The starting design was a 71-residue minibinder that laid its N-terminal strand into a groove on an S1 RNA-binding domain-containing protein from Francisella tularensis, with two helices resting alongside. Every structure and binding effect described here was predicted by computation, not measured.

Target: LMKKINNFEREKSARFYQNKIGDIFYGEIKRATYEILVVDLGNNAEGILPKKDLIARERYRVGDKIRACVEAVESDESGKPNTIML

Starting binder: GPVVLHVRTIRAVYARFLPDVLPILRERGVNLDPDVSASDVSEADLDAFGDAYREYVRERRAARARSSSSS

This is the structural model for those sequences.
Amino acid sequence: LMKKINNFEREKSARFYQNKIGDIFYGEIKRATYEILVVDLGNNAEGILPKKDLIARERYRVGDKIRACVEAVESDESGKPNTIML
Amino acid sequence: GPVVLHVRTIRAVYARFLPDVLPILRERGVNLDPDVSASDVSEADLDAFGDAYREYVRERRAARARSSSSS
């Protein structure tokens, strides 16, 4: 039951953000690994920003504010419909 | 848990999509030098680019939705 409730909320939020592809949101770097930056976007959303997608000379640290452009909404592991096609 | 989005920085979007967005910028009277790199473009020009990019994406989505009904 808890997984069904969480999936419903995630699906509702995912449909919301699918209408926001191309929009710019302010976010804050909350985690950095070797390969990605994780951006807190508020509104129960986080952004995955691969470091390989940064342009030259872009360097960010935890706590930095960035303007993040939504490219896609990720599907969950349960195989729910999404707009991401690889 | 939170919804996960794939994102890019505005400078990365600039680097990839400036040629496609330039016509919109010019219609808006934005005199952006396309030879300035994404690393060097000013914050003001990035703001103008971001507004135009949002319109570009919306126009692409509207055109795609209409393509099945256009002759």

Binder residues 3 to 8 paired through their backbone with the target's N44 to I48 stretch on one side and C69 to E74 on the other. The binder's first helix began at I10, against target I24 and R67, while its second formed salt bridges with target D23 and R67. Each step below was compared with the baseline, meaning the best design up to then.

With G1->Q and P2->I, the first step, the predicted interaction was undisturbed. Binder Q1 added a hydrogen bond to target R10, and I2 lay against target N44, A45 and E46 just as proline had. The tip of the chain seemed tolerant, and the baseline stayed.

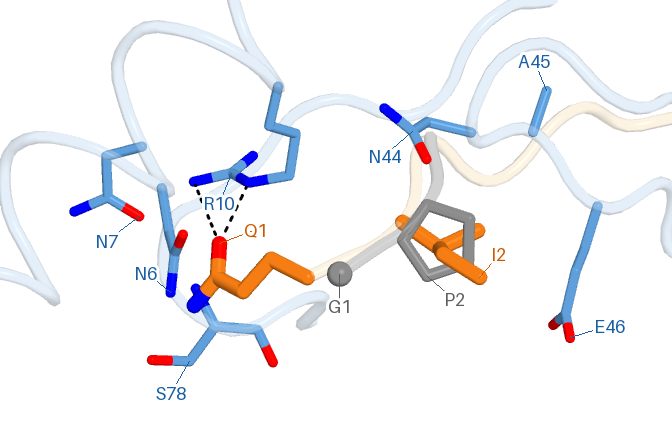
G1->Q and P2->I near target R10, N44, A45 and E46, with old side chains gray, new ones orange and target residues blue. The close-ups each come from a single predicted structure, whose polar contacts are dashed; the description keeps to bonds found in a majority of the models.

For predicted binding, H6->Y with R8->S was neutral. Binder Y6 traded a hydrogen bond to target E74 for packing on I48 and A72. S8 gave up the salt bridges to target D53 and E71 but hydrogen-bonded to E71. Both retained their backbone pairing, which may have mattered more.

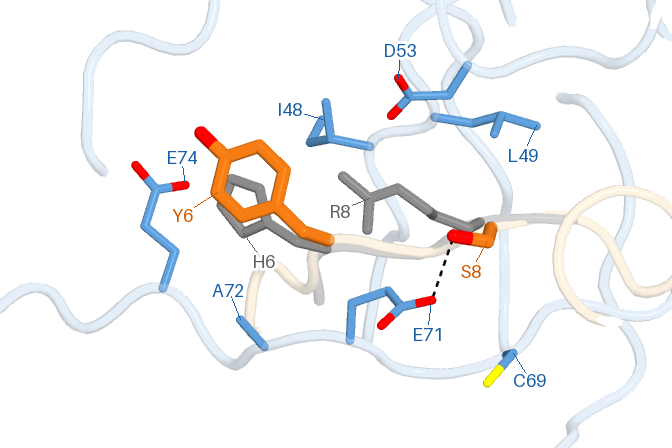
H6->Y and R8->S beside target I48, D53, E71, A72 and E74.

For V4->L with L5->S, the model expected binding to fall. Binder L5 had filled a hydrophobic pocket lined by target Y17, L41, A45, V70 and V73, and the small, polar serine kept only the backbone bonds. L4 also lost touch with target I48, though the emptied pocket was the likelier cause.

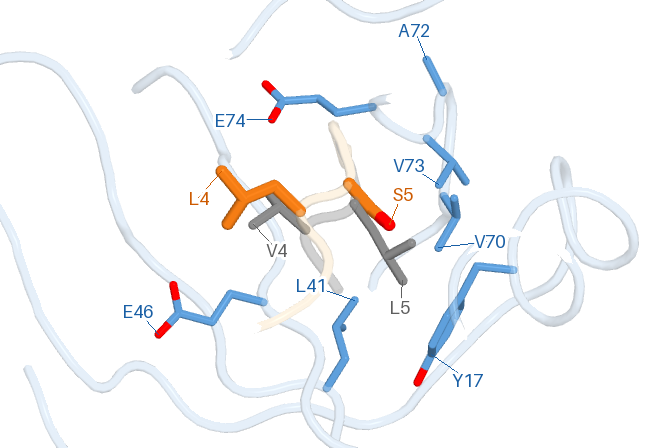
V4->L and L5->S with target Y17, L41, V70, V73 and E74.

Applied to the baseline, P2->T and R16->A came out binding-neutral in the prediction. Binder T2 still met target A45 and E46, though no longer N44, and position 16 had no lasting contact in either form.

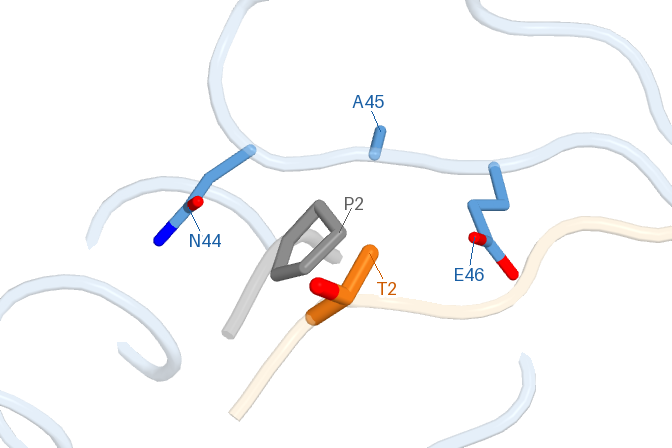
P2->T next to target N44, A45 and E46.

Next came V4->T with R61->Q, probably a better binder, and this became the baseline. Threonine, shaped much like valine, kept the same contacts with target I48 and E74, while binder Q61 only grazed target I21. Binder R58 gained hydrogen bonds to the target backbone at N19 and I21, which may have helped, but neither mutation could be credited alone.

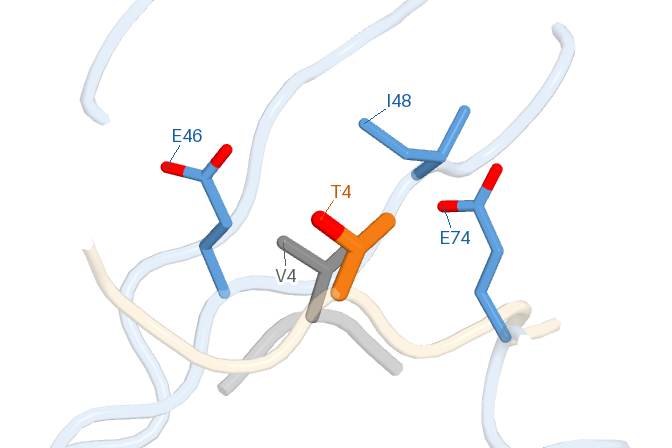
V4->T beside target E46, I48 and E74.

Due to T4->V, I10->P and Q61->R, the modelled interaction was reinforced, and this design took over as baseline. Two of the mutations undid the previous step, leaving I10->P as the only difference from the start.

Binder P10 still packed against target I24 and R67 but, lacking an amide hydrogen, lost the backbone bond to R67. Proline suits the first turn of a helix, so it plausibly stiffened the junction with the strand. Binder T9 now reached target I66, and binder R54 and R61 hydrogen-bonded to the target backbone at G22 and Q18, respectively.

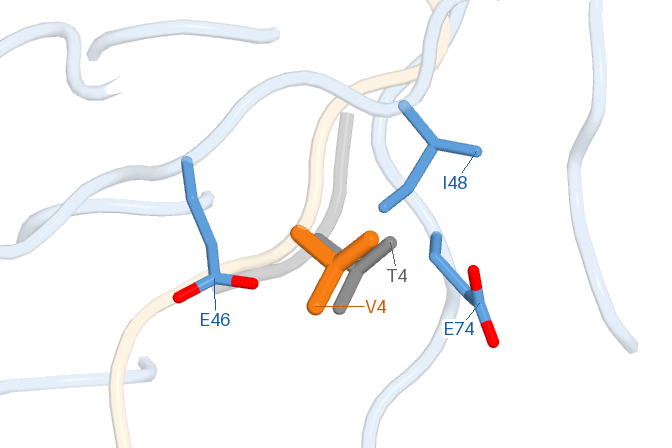
T4->V beside target E46, I48 and E74.

For binding to the target, R11->F, R60->L and R61->S together were predicted to be neutral. Binder F11 settled against target I55, R57 and E58, where arginine had made little contact. L60 and S61 only brushed the target, and the bonds to its Q18 and G22 were lost, so gains and losses may have cancelled.

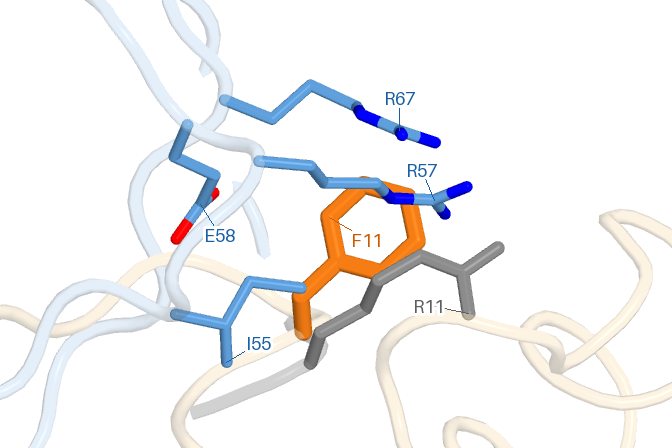
R11->F near target I55, R57 and E58.

For V7->Y with R8->K, the model expected binding to fall sharply. Binder V7 had fitted among target G47, L49, A68 and C69. Tyrosine reached deeper and touched more, including target V39 and L41, but binder P10 came away from target I24 and R67, suggesting that the ring was too bulky. K8 kept the salt bridge to target D53 and lost the one to E71.

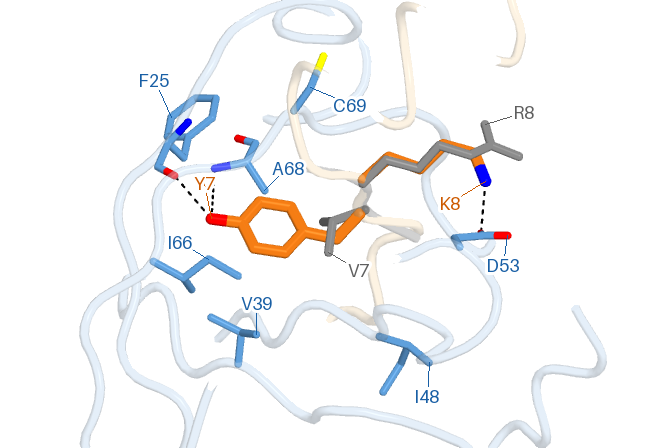
V7->Y and R8->K among target F25, V39, D53, A68 and C69.

Applied to the baseline, V3->I, A15->M and A38->L disfavored predicted binding. Binder I3 exchanged target Y17 for R10, M15 made no lasting contact, and L38 leaned on target I55 as alanine had. Binder T9 lost its hold on target E58, and binder R11 approached the like-charged target R57, either of which could have hurt.

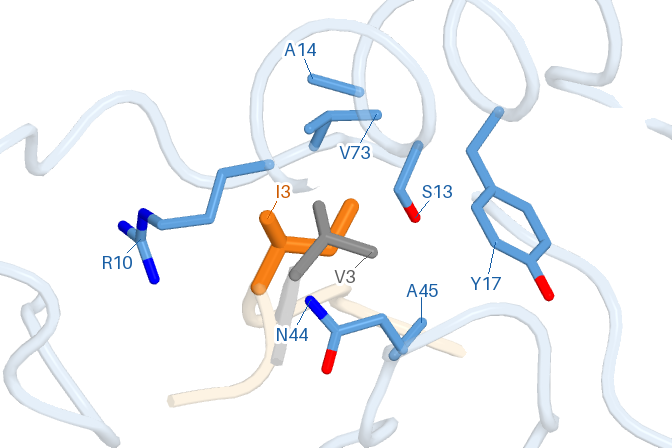
V3->I with target R10, S13, A14 and Y17.

The combination of P2->A, L46->Y and R61->Y was probably a much worse binder. Binder A2 lost target N44, a loss tolerated earlier with threonine. Y46 packed against target I24, and Y61 swapped the bond to target Q18 for contact with I21. The salt bridge from binder E43 to target R67 disappeared, hinting that the second helix sat less well.

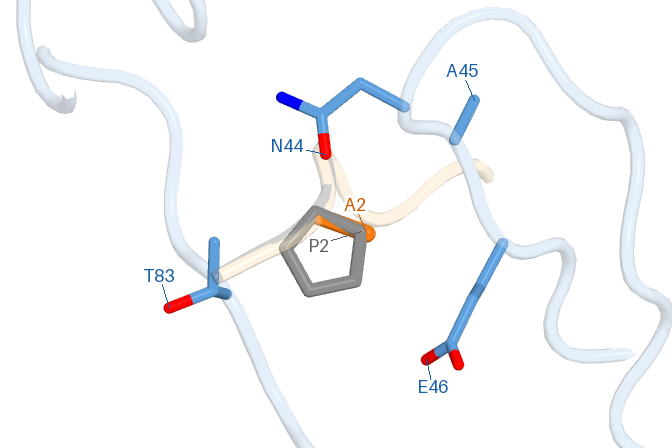
P2->A next to target N44, A45 and E46.

Due to V7->A and A38->L, the computed interaction was undermined. Binder A7 retained target L49 but no longer reached G47, A68 or C69, presumably underfilling the site. L38 stayed on target I55. As in the earlier step with A38->L, binder T9 let go of target E58, so that mutation may have shared the blame.

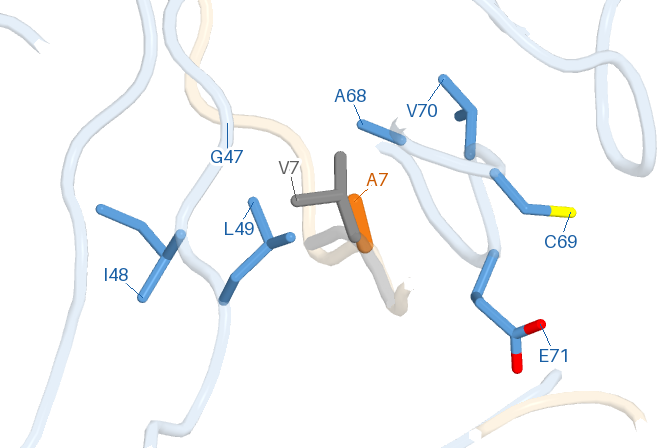
V7->A among target G47, L49, A68 and C69.

For predicted binding, L5->H, R60->I and R61->I were strongly detrimental. Binder H5 put a polar ring into the hydrophobic pocket and lost target V73, while neighboring V4 lost its backbone bond to target E74. The isoleucines found target L86 and I84, at the cost of the bond to Q18. A poorly seated strand seemed the likeliest explanation.

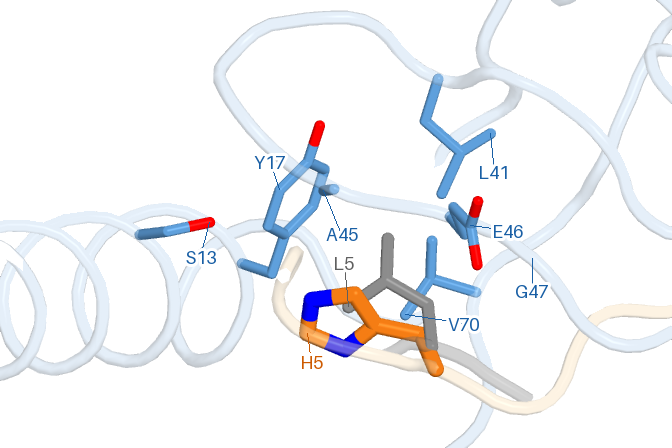
L5->H with target Y17, L41, A45 and V70.

For V3->I, P10->S and A15->L, the model expected a steep drop in binding. Binder I3 again lost target Y17, and L15 picked up target I55 as binder A38 left it. S10 restored the backbone bond to target R67 but stopped packing against it, and binder R54 left target G22. That fitted the idea that proline's shape was worth more than the bond, although the step did not isolate it.

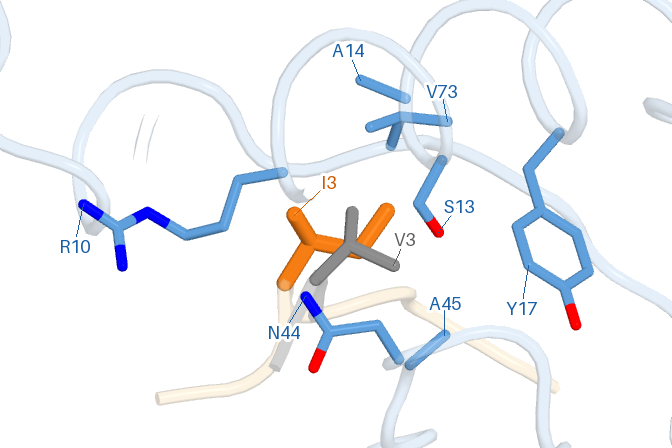
V3->I near target R10, S13, A14 and Y17.

Applied to the baseline, L5->F, D47->A and Y53->V heavily disfavored modelled binding. Binder F5 gained target A14 and A45 but lost L41, perhaps fitting the pocket less well than leucine. V53 gave up both tyrosine's packing on target G22 and its hydrogen bond to E71. Binder position 47 had no stable contact before or after.

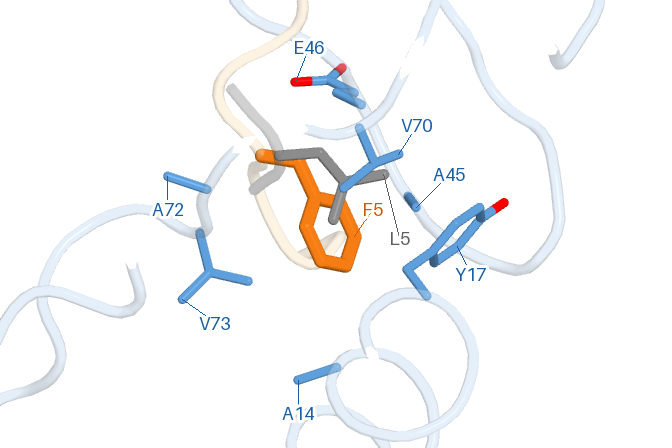
L5->F among target A14, Y17, A45, V70 and V73.

The step with R11->L, V13->I and L46->K probably gave a far weaker binder. Binder L11 rested on target E58, and I13 added target E71 to its contact with C69, while binder Y53 lost its bond to E71. K46 made no lasting contact, but it put a positive charge where leucine had grazed target R67, and binder E43's salt bridge to that arginine vanished.

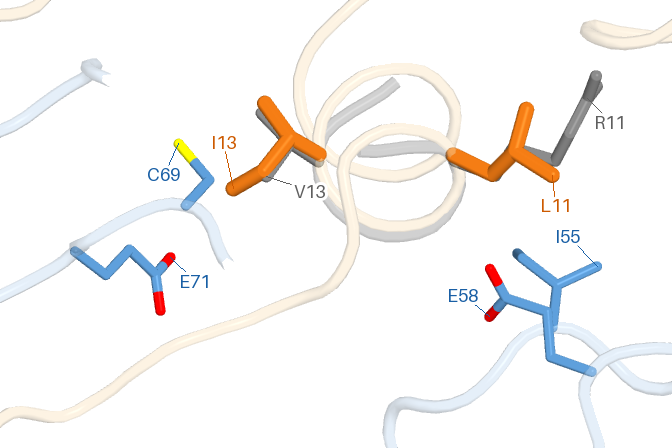
R11->L and V13->I beside target I55, E58, C69 and E71.

Due to L46->D and R54->Q, the predicted interaction was badly undermined. Binder D46 formed a salt bridge with target R67, but binder E43 lost its own. Q54 moved from target G22 and D23 to I24, and binder Y53 again lost its bond to target E71. Since the E43 bridge went with aromatic, basic and acidic replacements alike, L46 may have been helping to position the helix.

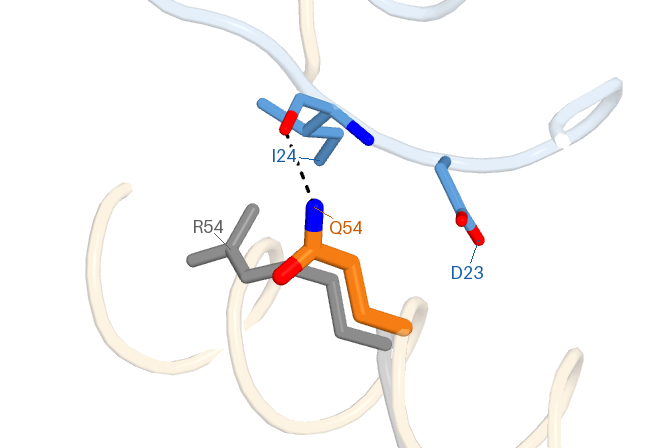
R54->Q near target D23 and I24, with the old binder laid onto the new pose.

For binding to the target, H6->R with F17->E was predicted to be detrimental. Binder R6 kept the backbone pairing and turned the hydrogen bond with target E74 into a salt bridge. E17 lost only a faint contact with target E71, and binder R54 slipped off target G22. These contacts did not clearly explain the drop, though losing phenylalanine may have loosened the binder's own core.

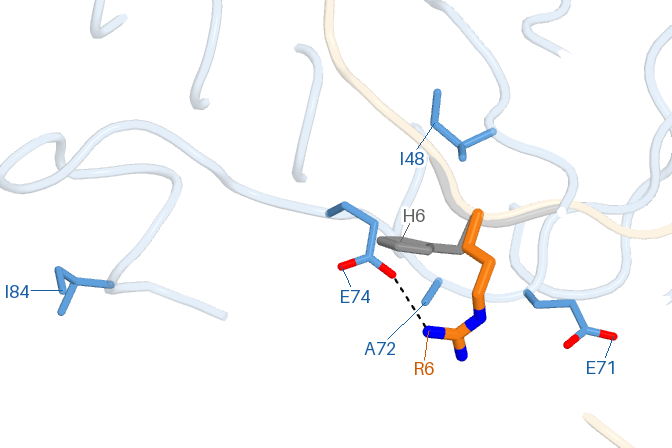
H6->R beside target I48, E71, A72 and E74.

The best design overall came from the sixth step. It differed from the start only by I10->P, yet was predicted to bind far better, with a confidently modelled interface.

Final binder: GPVVLHVRTPRAVYARFLPDVLPILRERGVNLDPDVSASDVSEADLDAFGDAYREYVRERRAARARSSSSS

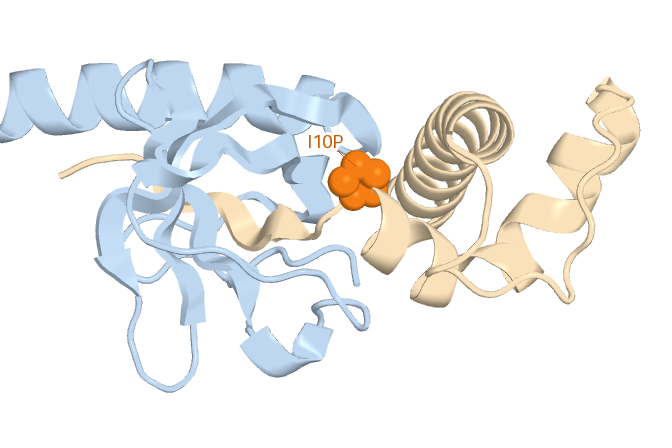
The final complex, with the target pale blue, the binder pale orange and the side chain that differs from the start as orange spheres.

For this target, the predictions favor a strand paired along both edges, carrying medium-sized aliphatic side chains. That means valine at binder position 3 against target A14 and Y17, leucine at 5 in the Y17, L41, V70 and V73 pocket, and valine at 7 by L49 and A68. Binder position 4 accepts valine or threonine. They also favor proline at binder position 10, with T9 bonded to target E58. On the second helix, they favor acidic E43 facing target R67, L46 left in place, and Y53 and R54 resting on target G22.

Binder positions 1, 2 and 16 look permissive. The changes to avoid, judging from mutations made in combination, are smaller, polar or aromatic residues at binder position 5, smaller or much bulkier ones at 7, and new contacts that come at the expense of the existing strand and helix packing.